# Editing a nanobody against a bacterial HPF/RaiA family protein

Target, an HPF/RaiA family ribosome-associated protein from bacteria: MNLKIVVRSHSDFSPILEDYLRKKVERLEHFNNQEVFDVEAILSEEGHQKVVELITRLKGKEMFARADAIEFQAAIDEAQQRLKAQLEKYFKKKIDLKRRG

Starting binder, a nanobody, numbered like the target by simple position along the chain: QVQLQESGGGLVQAGGSLRLSCAASGSISSILVMGWYRQAPGKEREFVAGIRSDGTTYYADSVKGRFTISRDNDTVYLQMNSLKPEDTAVYYCAAHVISPSDGYSLHIYWGQGTQVTVSS

The structures and outcomes described here were all computed; nothing was measured in a binding experiment.

## Y58I/S105Y

The first variant made two replacements in the starting design. Tyr58, in the binder's CDR2, packed on the target's Ser14 and Pro15. Ser105, in CDR3, made only marginal contact with the target's Lys4, Ile5 and Val6.

After Y58I/S105Y, the binder was predicted to show a loss in affinity relative to the running best, so the starting design stayed in place. The model gave no reliable placement for either new side chain. One possible factor was the loss of Tyr58's aromatic ring, but the pair cannot be separated here.

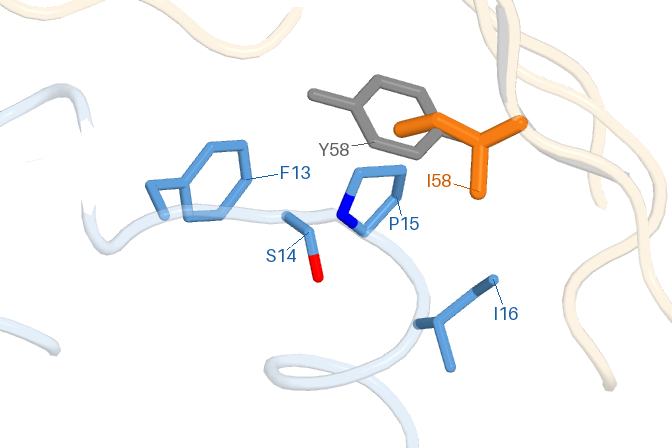
Y58I laid onto the earlier design's pose, with the old side chain in gray, the new one in orange and target residues Phe13, Ser14, Pro15 and Ile16 in blue. The close-ups each come from a single predicted structure, whose polar contacts are dashed; the discussion ignores those that don't recur across predictions.

## R52N

Arg52 sits in CDR2. Its side chain hydrogen-bonded to the backbone of the target's His10 and Phe13. Asparagine is also polar, but shorter and uncharged.

R52N was predicted to make a looser binder than the running best, and it was set aside. The new contacts could not be modelled with confidence. Asparagine probably could not replace what the longer, charged arginine supplied.

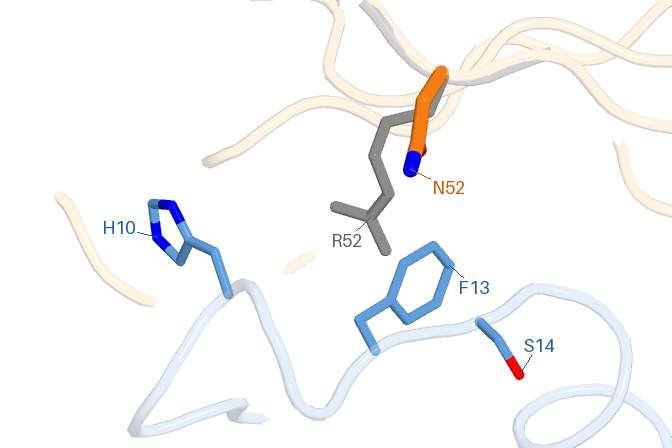
R52N laid onto the earlier design's pose, near target residues His10, Phe13 and Ser14.

## R52D/Y59A

Here the same Arg52, with its hydrogen bonds to the target backbone, became aspartate. Its CDR2 neighbor Tyr59, which only brushed the target's Ile16, became alanine.

Once R52D/Y59A was modelled, binding was expected to decrease relative to the running best, and the starting design was kept. No dependable contacts were predicted at either position. Reversing the charge at position 52 is a likely contributor, though Y59A may have added to the loss.

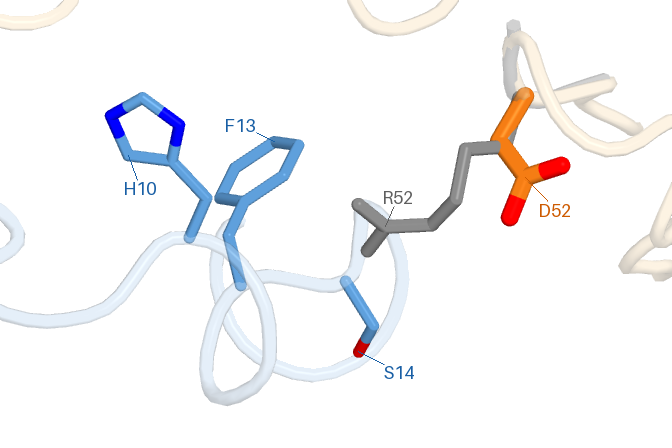
R52D laid onto the earlier design's pose, near target residues His10, Phe13 and Ser14.

## Y58K

This variant returned to Tyr58 alone, still packed on the target's Ser14 and Pro15, and put a lysine there.

The predicted affinity of the Y58K variant for the target decreased, so the replacement was not kept. The model did not settle on contacts for Lys58. A flexible, charged chain is probably a poor substitute for an aromatic ring packed against proline.

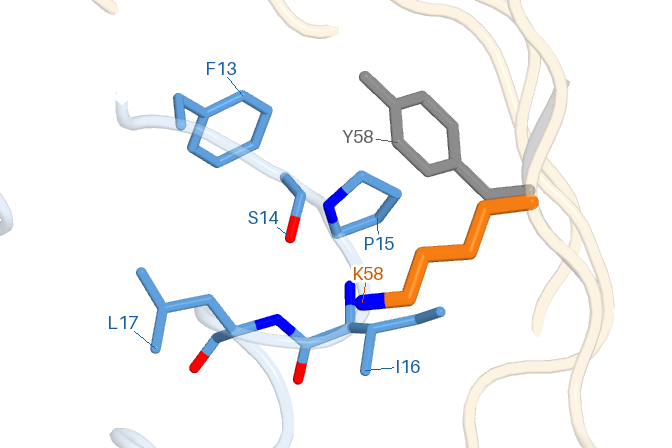
Y58K laid onto the earlier design's pose, near target residues Phe13, Ser14, Pro15, Ile16 and Leu17.

## L32I/L106V/I108A

Three replacements were made in the starting design. Leu32, in CDR1, packed on the target's His10 and Phe13. Leu106, in CDR3, paired backbone to backbone with Ile5 and packed on Ile5, Phe13 and Glu18. Ile108, also in CDR3, made slight contact with Glu18 and Arg22.

By prediction, L32I/L106V/I108A in the binder strengthened binding to the target, and the variant became the running best. Ile32 kept its packing on Phe13. Val106 kept the backbone pairing with Ile5 and packed on Val7 and Phe13, while Ala108 had no steady contact. Removing greasy bulk beside charged Glu18 and Arg22 may have helped, but the three effects cannot be told apart.

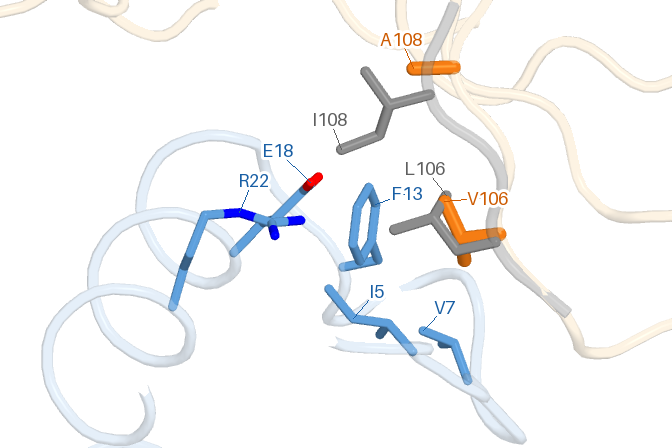
L106V and I108A, with target residues Ile5, Val7, Phe13, Glu18 and Arg22.

## S105Y/A108N

Two CDR3 positions changed next, on top of the three replacements just adopted. Ser105 had only marginal contact with the target's Lys4, Ile5 and Val6, and Ala108 had no steady contact.

In silico, the affinity of the S105Y/A108N variant improved over the running best, and both replacements were carried forward. Tyr105 now packed on Lys4 and Val6, and Asn108 hydrogen-bonded to Glu18. The binder's Ile98 also gained packing on Val7 and Phe13. Added aromatic surface and a new polar contact both plausibly helped, in shares that remain unknown.

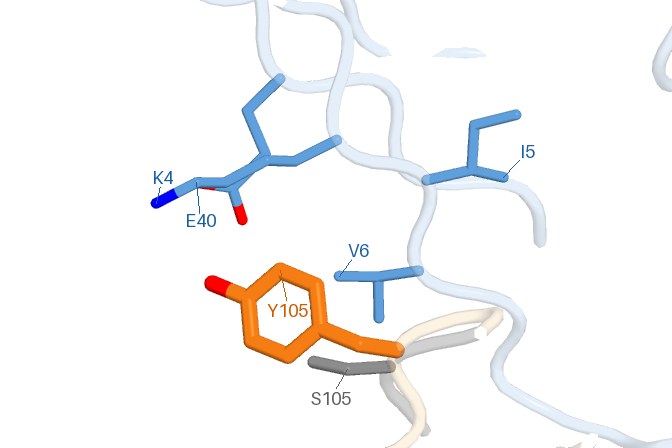
S105Y, with target residues Lys4, Ile5, Val6 and Glu40.

## R52T/H96L

Arg52 in CDR2 still hydrogen-bonded to the backbone of the target's His10 and Phe13. His96, in CDR3, packed on Phe13 and hydrogen-bonded to Glu18. This variant made them threonine and leucine.

After R52T/H96L, the binder was predicted to show a large loss in affinity relative to the running best, which stayed unchanged. Neither new residue had a trustworthy placement. Threonine lacks arginine's reach and charge, and leucine cannot hydrogen-bond to Glu18 through its side chain; either change could have contributed.

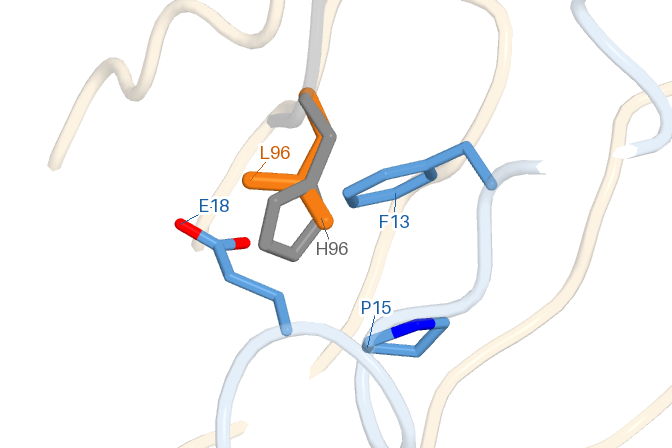
H96L laid onto the earlier design's pose, near target residues Phe13, Pro15 and Glu18.

## Y58I

Y58I was tried again, this time alone and on the improved background. There, Tyr58 packed on the target's Ser14, Pro15 and Ile16.

Y58I was predicted to make a much looser binder than the running best, so Tyr58 remained. No clear contacts emerged for Ile58. On this background, where CDR3 carried Val106, losing the aromatic ring was apparently costly.

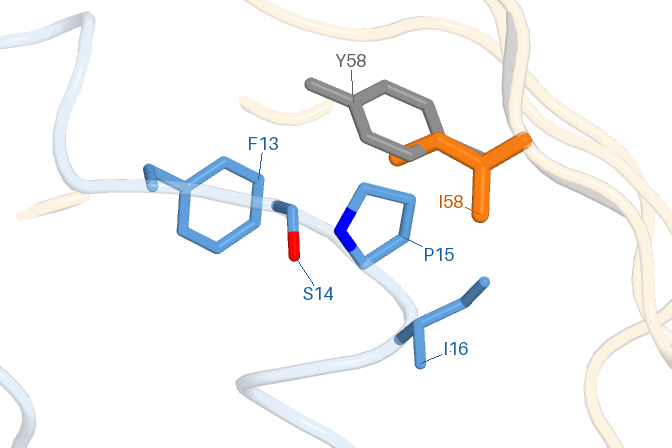
Y58I laid onto the earlier design's pose, near target residues Phe13, Ser14, Pro15 and Ile16.

## Y59F/Y104A

Tyr59 in CDR2 brushed the target's Ile16. Tyr104 in CDR3 both packed on Val7 and paired with it backbone to backbone. The replacements were phenylalanine and alanine.

Once Y59F/Y104A was modelled, binding was expected to decrease greatly relative to the running best, and neither replacement was kept. Phe59 touched Ile16 as lightly as before. Ala104 kept the backbone pairing but lost the packing on Val7. Elsewhere, Ile32 lost contact with His10, and Val106 with Ile5. The missing aromatic side chain at 104 is the likelier cause, though the edits were not separated.

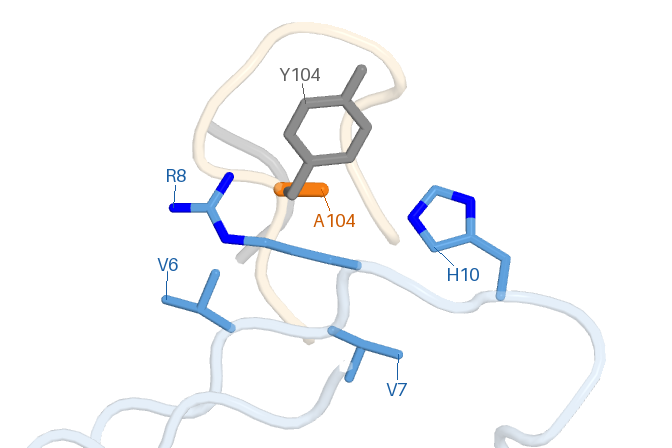
Y104A, with target residues Val6, Val7, Arg8 and His10.

## Y58N/I98V/Y105S

Three contact residues changed together. Tyr58 packed on the target's Ser14, Pro15 and Ile16; Ile98, in CDR3, on Val7, His10 and Phe13; and Tyr105 on Lys4 and Val6.

The predicted affinity of the Y58N/I98V/Y105S variant for the target decreased sharply, and the running best stood. None of the three could be placed reliably. All the new side chains are smaller, so lost packing is a reasonable inference, but no single replacement can be blamed.

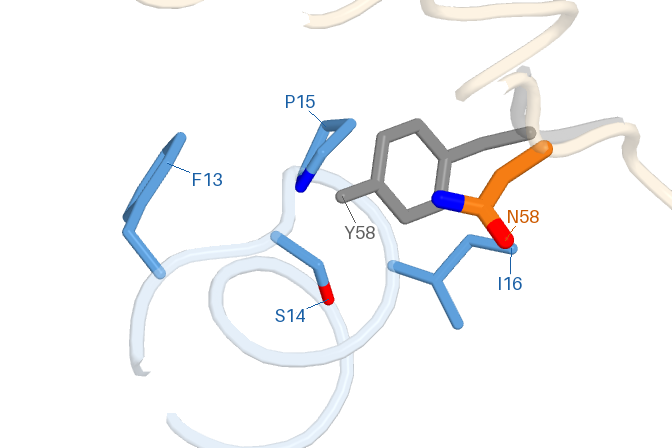
Y58N laid onto the earlier design's pose, near target residues Phe13, Ser14, Pro15 and Ile16.

## H96F

His96, tested alone, packed on the target's Phe13 and hydrogen-bonded to Glu18. Phenylalanine keeps an aromatic ring but cannot make that hydrogen bond.

By prediction, H96F in the binder left binding to the target about as it was, and His96 was retained. Phe96 packed on Phe13 and Glu18. Around it, Tyr37 gained a hydrogen bond to Glu18 and Phe47 a backbone hydrogen bond to Asp19, while Arg45 came near the like-charged Arg22. Asn108 lost its hydrogen bond to Glu18, and Ile32 and Ile98 each lost a packing contact. These gains and losses may roughly have cancelled out.

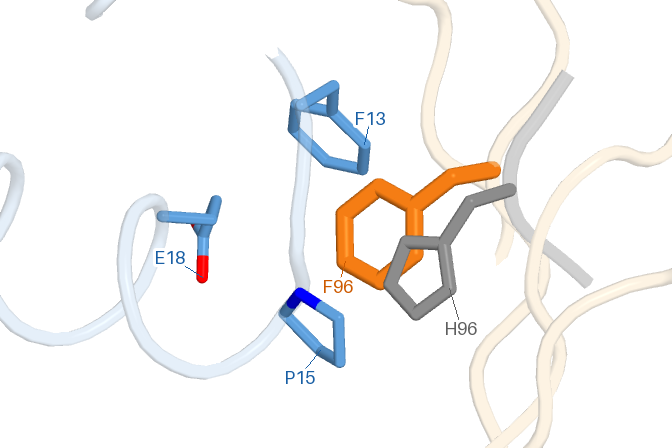
H96F, with target residues Phe13, Pro15 and Glu18.

## I32D/Y59P/Y105N

Ile32 in CDR1 packed on the target's His10, Tyr59 brushed Ile16, and Tyr105 packed on Lys4 and Val6. They became aspartate, proline and asparagine.

In silico, the affinity of the I32D/Y59P/Y105N variant declined far below that of the running best, and all three were dropped. The new contacts were too uncertain to read. A charge in place of greasy Ile32 and the loss of Tyr105's ring are both plausible causes.

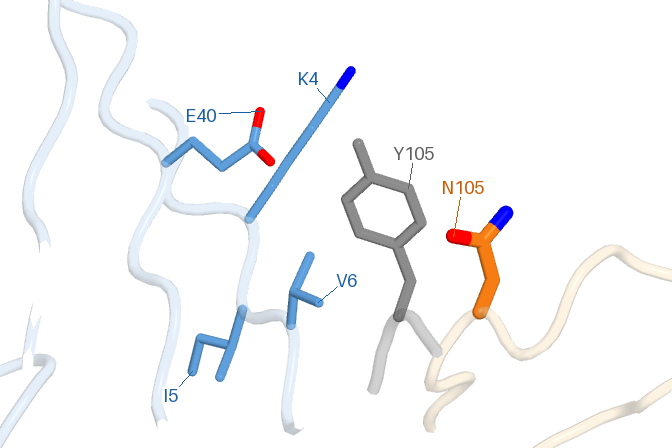
Y105N laid onto the earlier design's pose, near target residues Lys4, Ile5, Val6 and Glu40.

## I32M/R52L

Ile32 packed on the target's His10, and Arg52 hydrogen-bonded to the backbone of His10 and Phe13. Methionine and leucine replaced them.

After I32M/R52L, the binder was predicted to show a large loss in affinity relative to the running best, so neither was adopted. The modelled placement was unreliable at both sites. Leu52 has no side-chain group able to hydrogen-bond, which probably mattered; the part played by Met32 is unclear.

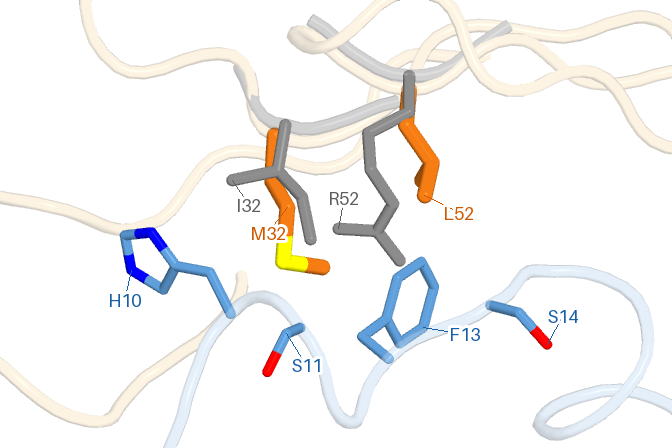
R52L and I32M laid onto the earlier design's pose, near target residues His10, Ser11, Phe13 and Ser14.

## R52L

This variant made the leucine replacement alone, removing the same arginine side chain and its hydrogen bonds to the backbone of His10 and Phe13.

R52L was predicted to make a much looser binder than the running best, and Arg52 stayed. Although Leu52's own contacts were not resolved, the single replacement shows that losing the arginine was enough for a large predicted loss.

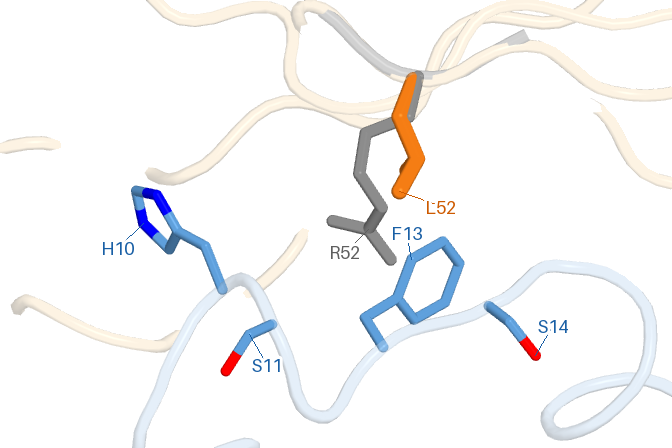
R52L alone laid onto the earlier design's pose, near target residues His10, Ser11, Phe13 and Ser14.

## Y58I/V106L

Tyr58 packed on the target's Ser14, Pro15 and Ile16. Val106 paired backbone to backbone with Ile5 and packed on Ile5, Val7 and Phe13. This variant combined isoleucine at 58 with leucine at 106.

Once Y58I/V106L was modelled, binding was expected to increase relative to the running best, and both were carried forward. Ile58 packed on Ser14 and Ile16. Leu106 kept the backbone pairing and packed on Ile5, Phe13 and Glu18. His96 gained packing on Pro15, although Arg52 lost its hydrogen bond to His10 and Ile98 its packing on Phe13. Since Y58I alone had fared badly, its effect seems to depend on its surroundings; the contacts do not fully explain why.

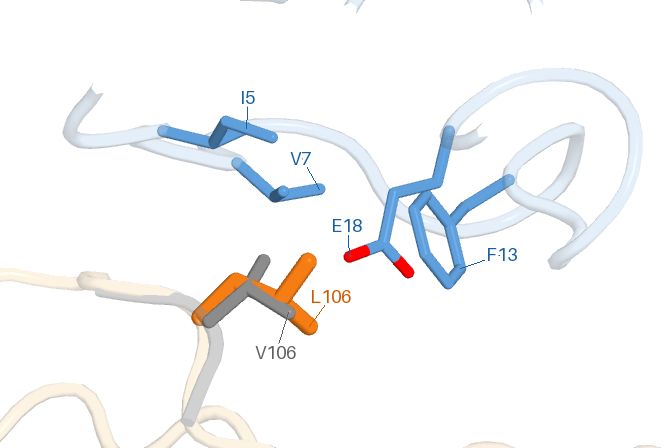
V106L, with target residues Ile5, Val7, Phe13 and Glu18.

## I98E/Y104R

Two CDR3 residues changed. Ile98 packed on the target's Val7, while Tyr104 packed on Arg8 and paired backbone to backbone with Val7. They became glutamate and arginine.

The predicted affinity of the I98E/Y104R variant for the target decreased sharply, and the running best was kept. No firm contacts could be assigned. Glutamate's charge suits greasy Val7 poorly, and an arginine near Arg8 may repel it, but the two were not tested apart.

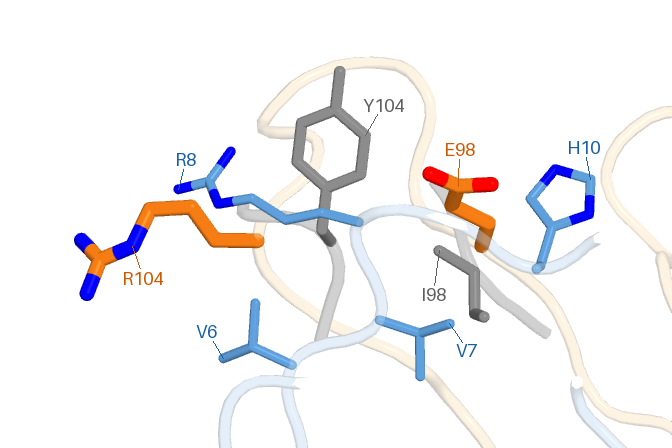
Y104R and I98E laid onto the earlier design's pose, near target residues Val6, Val7, Arg8 and His10.

## Y105R

Tyr105 in CDR3 now packed on the target's Lys4, Val6 and Glu40. Arginine replaced it, with no other change.

By prediction, Y105R in the binder greatly weakened binding to the target, so Tyr105 remained. Arg105 had no reliable modelled position. Losing the aromatic ring and adding positive charge near Lys4 probably outweighed any attraction to Glu40.

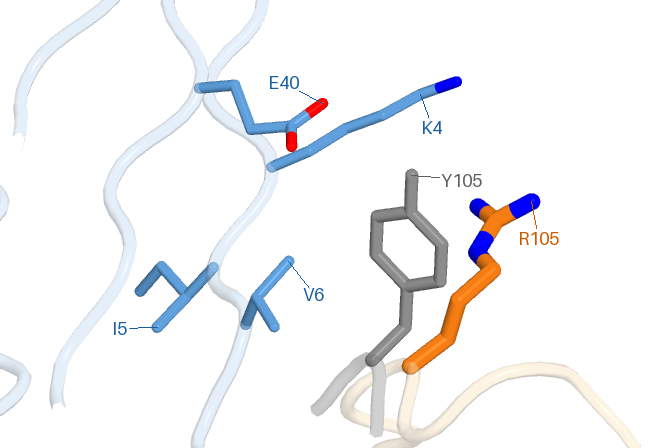
Y105R laid onto the earlier design's pose, near target residues Lys4, Ile5, Val6 and Glu40.

## I32V

Ile32 in CDR1 packed on the target's His10 and Phe13. Valine is slightly smaller and equally greasy.

In silico, the affinity of the I32V variant improved over the running best, and valine was adopted. Val32 packed on Phe13 alone, while Ile98 regained packing on Phe13. The smaller side chain may have let neighboring residues settle better against the target.

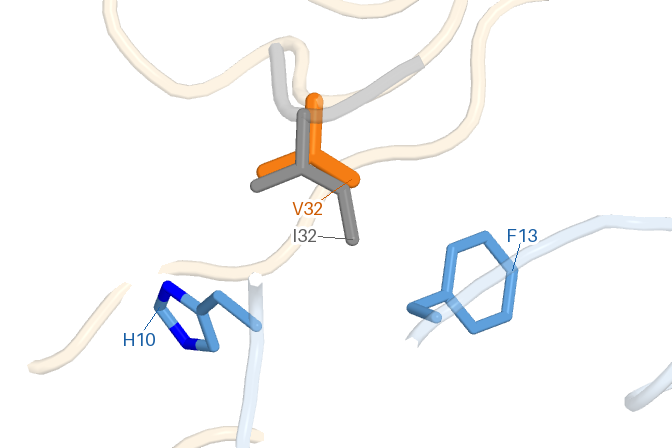
I32V, with target residues His10 and Phe13.

## The overall best design

The I32V variant finished as the overall best, with a predicted affinity far above that of the starting design. It differs from the start by L32V, Y58I, S105Y and I108N; position 106 is leucine again.

Final binder: QVQLQESGGGLVQAGGSLRLSCAASGSISSIVVMGWYRQAPGKEREFVAGIRSDGTTIYADSVKGRFTISRDNDTVYLQMNSLKPEDTAVYYCAAHVISPSDGYYLHNYWGQGTQVTVSS

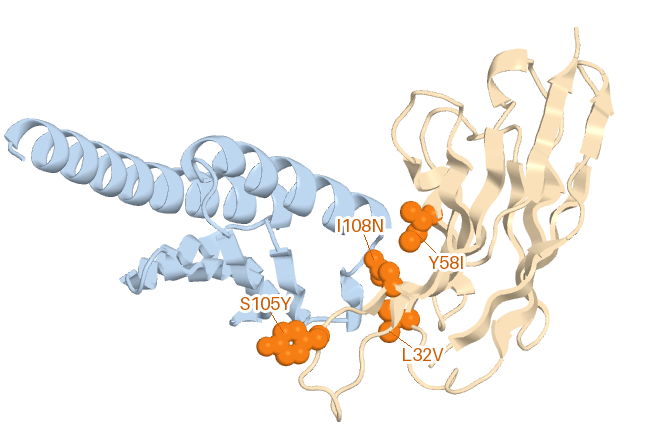
The whole final complex, with the target in pale blue, the binder in pale orange and the side chains that differ from the start as orange spheres.

## What this target wants from a binder

The predictions favor an arginine at 52, hydrogen-bonding to the target's backbone around Phe13. Every replacement tried there came out worse, and asparagine and leucine did so on their own.

They also favor a tyrosine at 105, packed on Lys4, Val6 and Glu40. Arginine alone was much worse; serine and asparagine also fared badly, though alongside other edits.

At 32, a small, greasy side chain facing Phe13 looks best, with valine preferred to isoleucine. Aspartate and methionine appeared only in losing combinations, so their own effects are unsettled.

Position 58 depends on context. Isoleucine was favored together with Leu106, but not alone beside Val106, nor in the starting design alongside S105Y. Lysine was unfavorable there. At 106, leucine and valine each appeared in improved combinations, and both kept the backbone pairing with Ile5.

An aromatic residue suits 96, where histidine and phenylalanine were predicted to be about equal. Greasy Ile98 and aromatic Tyr104 are worth keeping, although their replacements were tested only in combinations. Asn108 offers a hydrogen bond to Glu18, but its separate value is unknown.

Above all, the predictions advise against giving up Arg52 or placing a positive charge at 105. They also urge caution with charges at 32 and 98, which look out of place against the greasy parts of this surface.